# Antibody substitutions against cellular retinoic acid-binding protein 1

The target is cellular retinoic acid-binding protein 1: MSKPNYSGTFHMVEQQNMDAYLEALDVNFALRKIVCLLKPTKEITHDPETGAMKIRTLTTFKNFNMDFTIGKEFTEDLGPVDGRTCQTTVSWEGDKLVCVQRGEKEGRGWTHWLEGDKLHLEMRVQGIVAKQVFKKAN

The starting antibody Fv, with heavy (HC) and light (LC) chains each numbered sequentially: VH: QITLKESGPTLVKPTQTLTLTCTFSGFSIEKDHAYVSWIRQPPGKALEWLASIGIAIIENNNPSLKSRLTVTKDTSKNQVVLTMTNMDPVDTATYYCARLLVVSLQSITLDVWGQGTLVTVSS VL: DIQMTQSPSSLSTSVGDRVTITCRASQGVVSYLAWYQQKPGKAPKLLIYAASSLQSGVASRFSGSGSGTDFTFTISSLQPEDVATYFCQQSYRKPMTFGQGTKLEIK

The predicted pose of the binder on its target:
């Protein structure tokens, strides 16, 4: 019944395979090297009554915003990432948030889940899997 | 201020493995937005990028040399190590280590170089 | 691999002259292009990054322009200490690649 509330501030402590994920999205070499050095902070606002979510990804050089309602398809502007637009839906799979990003690239999506004070992110595209782990700030 | 210095053998025989160490100071791979890179220059020829290594363990090697190159780091010593197997006389070059610095989302550059070390591969 | 082709291969000109060197990429590199100076027996020195941005501590007589595939490096008024080989370099696509160089001499 009760789904987890993802609200909080989370600092990245680990990343794996981001270069291969970005390469599969046709991100250029320089930008891949730049992104792989970043240690983002995520600020998540999750309204469990409406399912509205705001995910802000804060970096040294640029901030990114994603606003959506769980279960409701939206047009996602991934211009800042790889210059693409997707039809995106985020839904529950148990306590996990599973995202499907329909567009040019096959198998594109992500999964967020909580384990203790950790927020996990798995990103997928064309069989490539990248992972990030964030630790919740107090 | 920021310095990098290459050290290792200057003469290697064909088929042997080359190991070069880059010792750097004035910046941190773990704390700065930077990589340490290896670049070589055969006598009278163009520079060739070999590899870069940063905070994450990611293979950033020149594809043409991928099977022959290994780059490792020891952050406690501010050192990066290049290992190159099966050396051949065509690998004779000056080997540089350099800082690959991120300035913005649109700018990454080799802004500080070591003095280089000439490695001769000869029977 | 993106091939970087410089023109001319060598250049001899007088102190005070305007020097222009071109670099052509075999594929578009946007503005991920740098210019280096290398004097004999020395490591390269970064002069220009992001196609047109002057590196800190580099004389204002040096400049760069262009985007995509065609890039220009300029010395507005040649000085004796500018005798060197100049290289362009792209960082847009792996592997990062360098031009073959332009050797600049006086007289």
């Amino acid at each position: 019944m009760s789904k987890p509330n993802y609200s909080g501030t989370f600092h990245m402590v680990e990343q794996q395979n981001m270069d291969a994920y970005l390469e599969a999205l046709d991100v250029n070499f320089a930008l891949r090297k730049i992104v792989c050095l970043l240690k983002p902070t995520k600020e998540i606002t999750h309204d469990p009554e409406t399912g509205a979510m705001k995910i802000r990804t804060l970096t040294t050089f640029k901030n990114f915003n994603m606003d959506f309602t769980i279960g409701k398809e939206f047009t996602e502007d991934l211009g800042p990432v790889d210059g693409r637009t997707c039809q995106t839906t985020v839904s529950w799979e148990g306590d996990k948030l599973v995202c499907v990003q329909r567009g040019e690239k096959e198998g594109r999506g992500w999964t967020h889940w909580l384990e203790g004070d950790k927020l996990h992110l798995e990103m997928r595209v064309q069989g490539i899997v990248a992972k990030q782990v964030f630790k919740k700030a107090n | 201020q920021i310095t990098l210095k290459e050290s290792g053998p200057t003469l290697v025989k064909p088929t042997q493995t080359l190991t070069l160490t880059c010792t750097f100071s004035g910046f941190s791979i773990e704390k700065d937005h930077a990589y340490v890179s290896w670049i070589r220059q055969p006598p009278g020829k163009a520079l060739e990028w070999l590899a870069s290594i940063g905070i994450a363990i990611i293979e950033n090697n020149n594809p043409s040399l991928k099977s022959r190159l290994t780059v490792t780091k020891d952050t406690s010593k501010n050192q990066v190590v290049l290992t190159m197997t099966n050396m051949d006389p065509v690998d004779t070059a000056t080997y540089y280590c350099a800082r690959l610095l991120v300035v913005s989302l649109q700018s990454i550059t080799l802004d500080v170089w070591g003095q280089g070390t000439l490695v001769t591969v000869s029977s | 691999d993106i091939q970087m082709t410089q023109s001319p291969s060598s250049l001899s000109t007088s102190v005070g002259d305007r020097v222009t060197i071109t670099c052509r990429a075999s594929q578009g590199v946007v503005s991920y292009l740098a210019w280096y100076q290398q004097k004999p027996g020395k490591a390269p020195k970064l002069l220009i990054y992001a196609a047109s941005s002057l590196q800190s501590g580099v004389a204002s007589r040096f400049s760069g322009s262009g985007s995509g595939t065609d890039f220009t490096f300029t010395i507005s008024s040649l000085q004796p200490e500018d005798v060197a080989t100049y290289f362009c370099q792209q960082s847009y696509r792996k592997p990062m690649t360098f031009g073959q160089g332009t050797k600049l001499e006086i007289k």

Every structure and binding outcome here is a prediction from a modeled interface, not a measurement.

## HC CDR2 and the target helix

The first step is HC Ile58Tyr, replacing an isoleucine that rests against target Asp19 and Cys36. Against the starting design, predicted binding is a tie. Tyrosine keeps the Asp19 contact but loses its packing with Cys36, so the larger ring seems to offer no net gain. The start remains the working design.

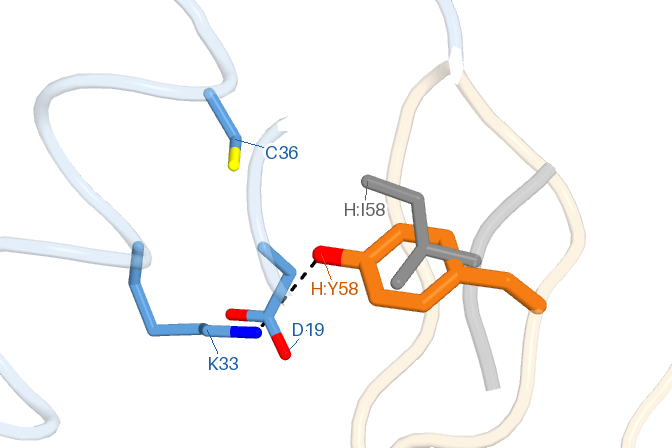
HC Ile58Tyr, with the old side chain gray, the new one orange, and target Asp19, Lys33 and Cys36 blue. Here and below, any dashes link polar atoms that lie close in one sampled model; the text counts only contacts that most of the models share.

HC Asn60Phe replaces an asparagine that hydrogen-bonds to target Lys33 and lies against it. Predicted engagement of the target intensifies greatly. The ring touches target Phe29, Ala30 and Lys33, and the pose shifts, moving the hydrogen bond of HC Tyr35 from the backbone of Lys33 to that of Ala30. Covering this largely nonpolar patch probably outweighs the asparagine's lost bond. HC Phe60 joins the working design.

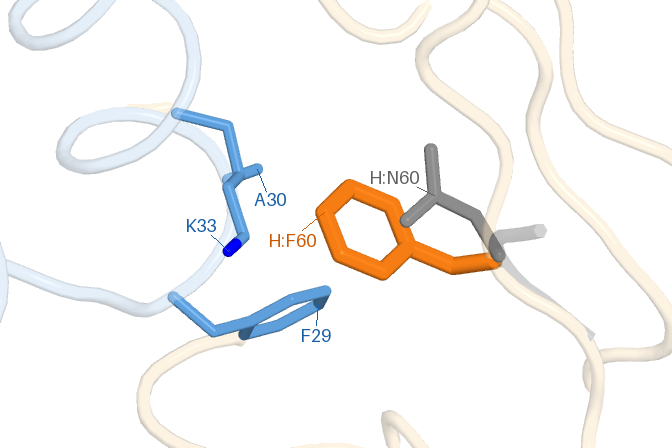
HC Asn60Phe beside target Phe29, Ala30 and Lys33, with the old binder laid onto the new pose.

## The LC loops and HC CDR3

LC Tyr92Glu, in CDR3, removes a ring that now lies against target Asp26 and Asn28. The predicted effect is strongly unfavorable for binding. The glutamate sits close to Asp26, and neighboring LC Arg93 loses its salt bridge to target Glu23. Repulsion between like charges likely compounds the loss of ring packing. The tyrosine stays.

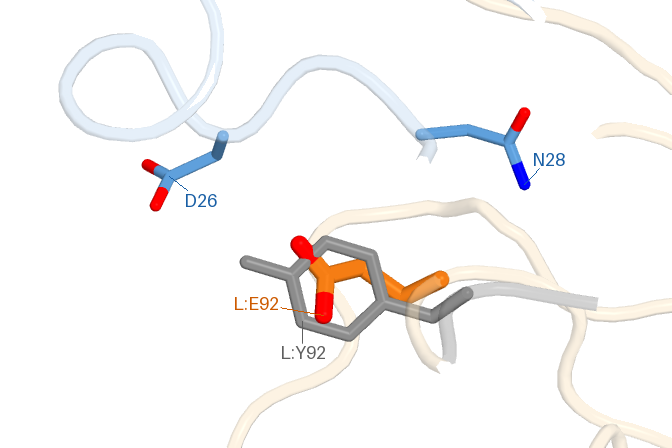
LC Tyr92Glu with target Asp26 and Asn28.

Next door, LC Ser91Phe changes a residue whose backbone hydrogen-bonds to target Asn28. If this substitution is made, binding is likely to be poorer, so serine is retained. The backbone bond survives, but the ring gains no contact, and HC His33 parts from target Ile34. The added bulk may disturb the fit, though the local contacts do not explain the decline.

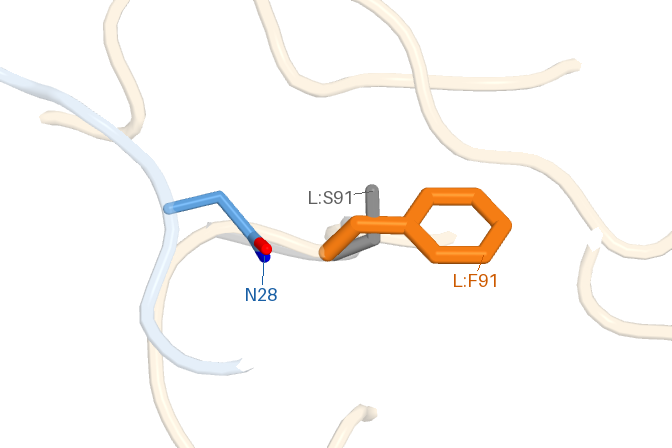
LC Ser91Phe with target Asn28.

HC Leu105Phe enlarges a CDR3 residue nestled among target Phe61, Phe64 and Val81. The variant is classed as affinity-neutral in the prediction. Phenylalanine keeps Val81 but trades the two aromatic partners for target Val27, Asp82 and Gly83, while HC Gln106 loses a hydrogen bond to the Val81 backbone. Gains and losses apparently cancel, and the working design keeps leucine.

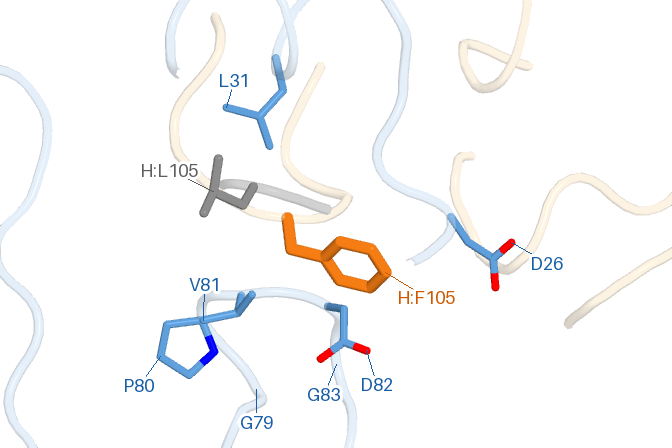
HC Leu105Phe with target Asp26, Leu31 and the stretch from Gly79 to Gly83.

LC Tyr32Glu alters a CDR1 tyrosine that hydrogen-bonds to the backbone of target Asp26 and Asn28 and leans on Asn28 and Leu31. All told, the variant is predicted to bind more weakly. Glutamate still touches Asn28 and hydrogen-bonds to it, but both bonds to the target backbone and the Leu31 contact disappear. The shorter, charged side chain probably cannot span the same surface, and it is not carried forward.

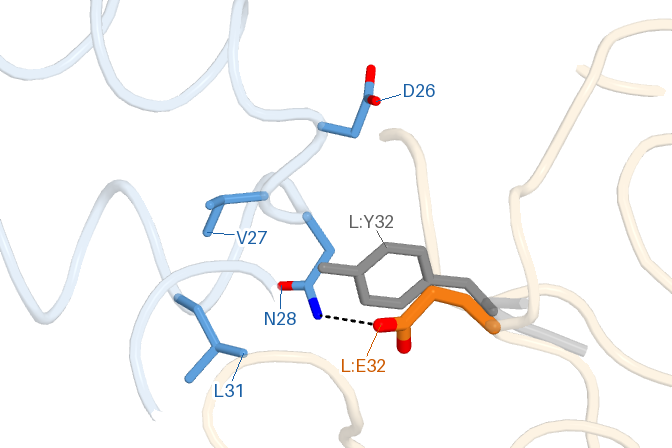
LC Tyr32Glu with target Asp26, Val27, Asn28 and Leu31.

LC Tyr92Asp returns to the ring beside target Asp26 and Asn28. Compared with this variant, the working design has the advantage in predicted binding and stays as it is. Aspartate only grazes target Asp26, Asn28 and Phe29, and the salt bridge from LC Arg93 to target Glu23 breaks again. The two acidic variants suggest that this site, already acidic itself, suits a neutral ring better than a carboxylate.

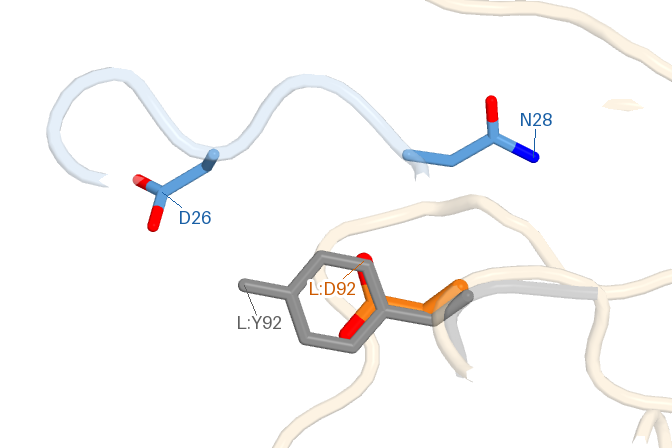
LC Tyr92Asp with target Asp26 and Asn28.

## HC CDR1 and CDR2 along the helix

HC Ile58Thr revisits an isoleucine that, in the current pose, contacts target Lys33 and Leu37. Modeled engagement of the target wanes. Threonine touches target Cys36 instead, the pose shifts, and HC Tyr35 returns to its original partners, target Lys33 and Leu37. A smaller, more polar side chain may be unable to support the arrangement adopted with HC Phe60. The earlier tie with tyrosine is compatible with a need for bulk, although it arose in a different pose. Isoleucine stays.

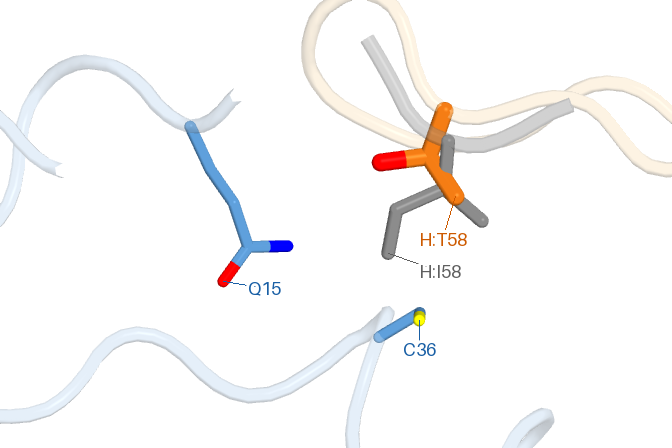
HC Ile58Thr with target Gln15 and Cys36, the old binder superposed on the new pose.

HC Tyr35Leu, in CDR1, replaces a tyrosine that hydrogen-bonds to the backbone of target Ala30 and touches Ala30 and Ile34. The computed effect is favorable for binding. Leucine itself only brushes Ile34, but its surroundings rearrange. HC Ile58 reaches target Ile34, HC Leu105 reaches target Leu31, and LC Tyr92 forms a main-chain hydrogen bond with target Phe29, while some other packing is lost. The smaller residue plausibly lets the other loops settle against the helix, a reminder that a hydrogen-bonding residue can still be worth replacing. HC Leu35 enters the working design.

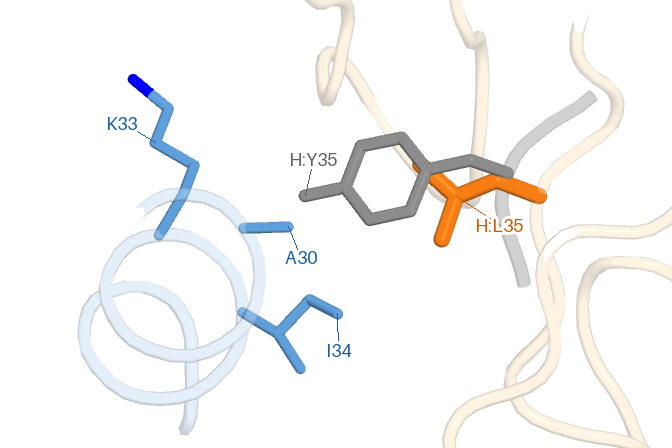
HC Tyr35Leu with target Ala30, Lys33 and Ile34.

## Around target Asn28 and Phe29

HC Ile108Gln changes a CDR3 residue in only glancing contact with target Asn28, Ala30 and Leu31. With this substitution, binding is expected to be poorer. Glutamine makes little contact with Asn28 and Ala30, and HC Gln106 loses a hydrogen bond to the backbone of target Gly79. One possible cost is placing an amide at the interface without a hydrogen-bond partner on the target. The working design is unchanged.

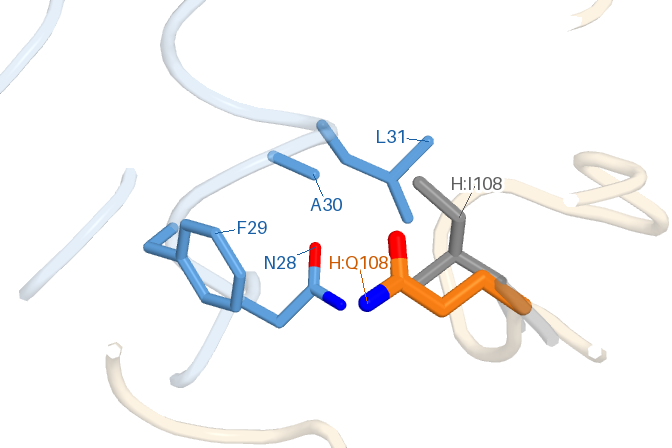
HC Ile108Gln with target Asn28, Phe29, Ala30 and Leu31.

LC Tyr32Arg replaces the tyrosine that bonds to the backbone of target Asp26 and Asn28 and now lies against Val27 and Asn28. The prediction classes it as sharply affinity-reducing, and it is set aside. The complex cannot be modeled reliably, so there are no new contacts to interpret. Since both charges fare worse here, the tyrosine's shape and hydrogen bonding probably matter more than charge pairing.

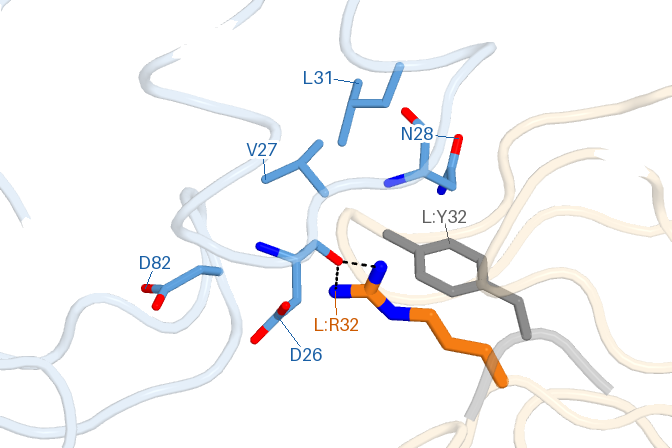
LC Tyr32Arg with target Asp26, Val27, Asn28, Leu31 and Asp82.

LC Met96Tyr exchanges a CDR3 methionine that sits against target Phe29. All told, this variant is predicted to bind far more weakly. Its placement on the target is too uncertain for contacts to explain why. A rigid ring may not fit where flexible methionine does, especially with HC Phe60 also next to target Phe29. Methionine is kept.

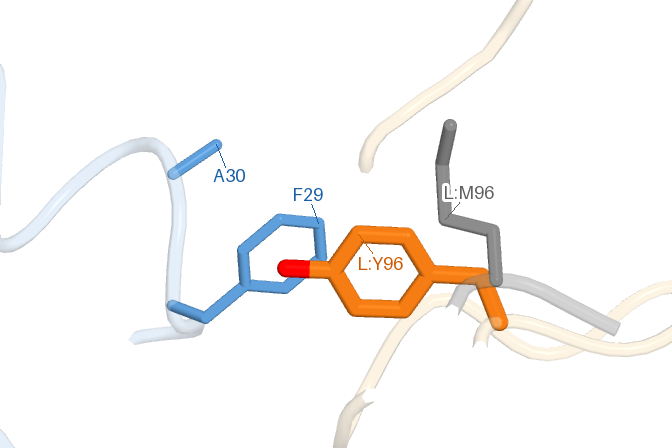
LC Met96Tyr with target Phe29 and Ala30, the variant laid onto the earlier design's pose.

## HC CDR3 between the helix and target Phe61

HC Ile108Gly removes the side chain that skims target Asn28, Ala30 and Leu31. Set against the working design, it ties in predicted binding, and isoleucine is retained. Glycine scarcely reaches Asn28. HC Val102 gains target Ile34 and LC Tyr32 gains packing with target Asp26, while HC Leu105 loses target Val35, Phe61 and Phe64. Because the side chain appears dispensable, the glutamine penalty more likely comes from what glutamine adds than from what it replaces.

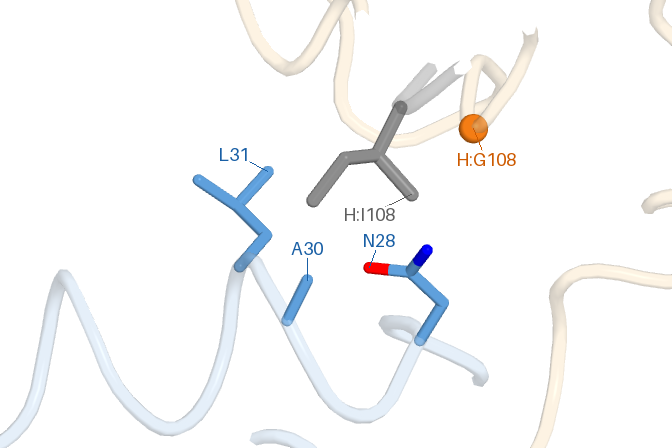
HC Ile108Gly with target Asn28, Ala30 and Leu31.

HC Val102Pro replaces a valine that contacts target Leu31 and Phe61. Predicted engagement intensifies. Proline keeps Phe61 and exchanges Leu31 for Ile34, while HC His33 gains packing with target Ile34 and Thr60 and a hydrogen bond to Thr60. Hydrogen bonds to the backbone of target Val81 and Phe29 are lost elsewhere. Proline restricts backbone motion and may hold CDR3 in a shape that also lets CDR1 fit more closely. The working design takes HC Pro102.

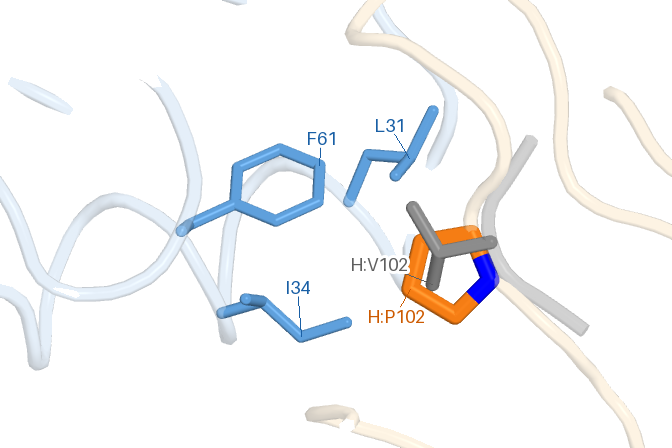
HC Val102Pro with target Leu31, Ile34 and Phe61.

## The whole interface

The best design overall carries HC Tyr35Leu, Asn60Phe and Val102Pro, and is predicted to bind far better than the start, with a confidently modeled interface: VH: QITLKESGPTLVKPTQTLTLTCTFSGFSIEKDHALVSWIRQPPGKALEWLASIGIAIIEFNNPSLKSRLTVTKDTSKNQVVLTMTNMDPVDTATYYCARLLPVSLQSITLDVWGQGTLVTVSS VL: DIQMTQSPSSLSTSVGDRVTITCRASQGVVSYLAWYQQKPGKAPKLLIYAASSLQSGVASRFSGSGSGTDFTFTISSLQPEDVATYFCQQSYRKPMTFGQGTKLEIK

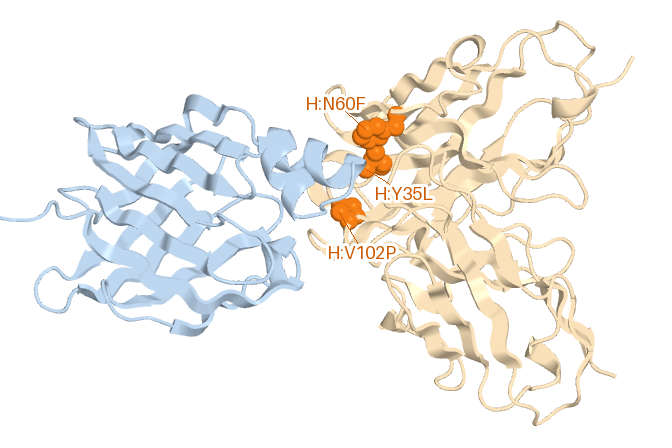
The final complex, with the target pale blue, the binder pale orange, and side chains that differ from the start as orange spheres.

The predictions favor nonpolar coverage of the target helix from Phe29 to Leu37. That means an aromatic ring at HC 60, a sizable hydrophobic residue at HC 58, leucine over tyrosine at HC 35, and flexible methionine at LC 96. Toward target Thr60, Phe61 and Phe64, they favor proline at HC 102, supported by HC His33, and a hydrophobic residue at HC 105, where phenylalanine adds nothing over leucine. Along target Asp26 to Asn28, they favor tyrosines at LC 32 and LC 92.

The substitutions to avoid, by these predictions, are either charge at LC 32, acids at LC 92, bulky rings at LC 91 and LC 96, and small, polar threonine at HC 58. HC 108 can do without a side chain, but glutamine there is disfavored.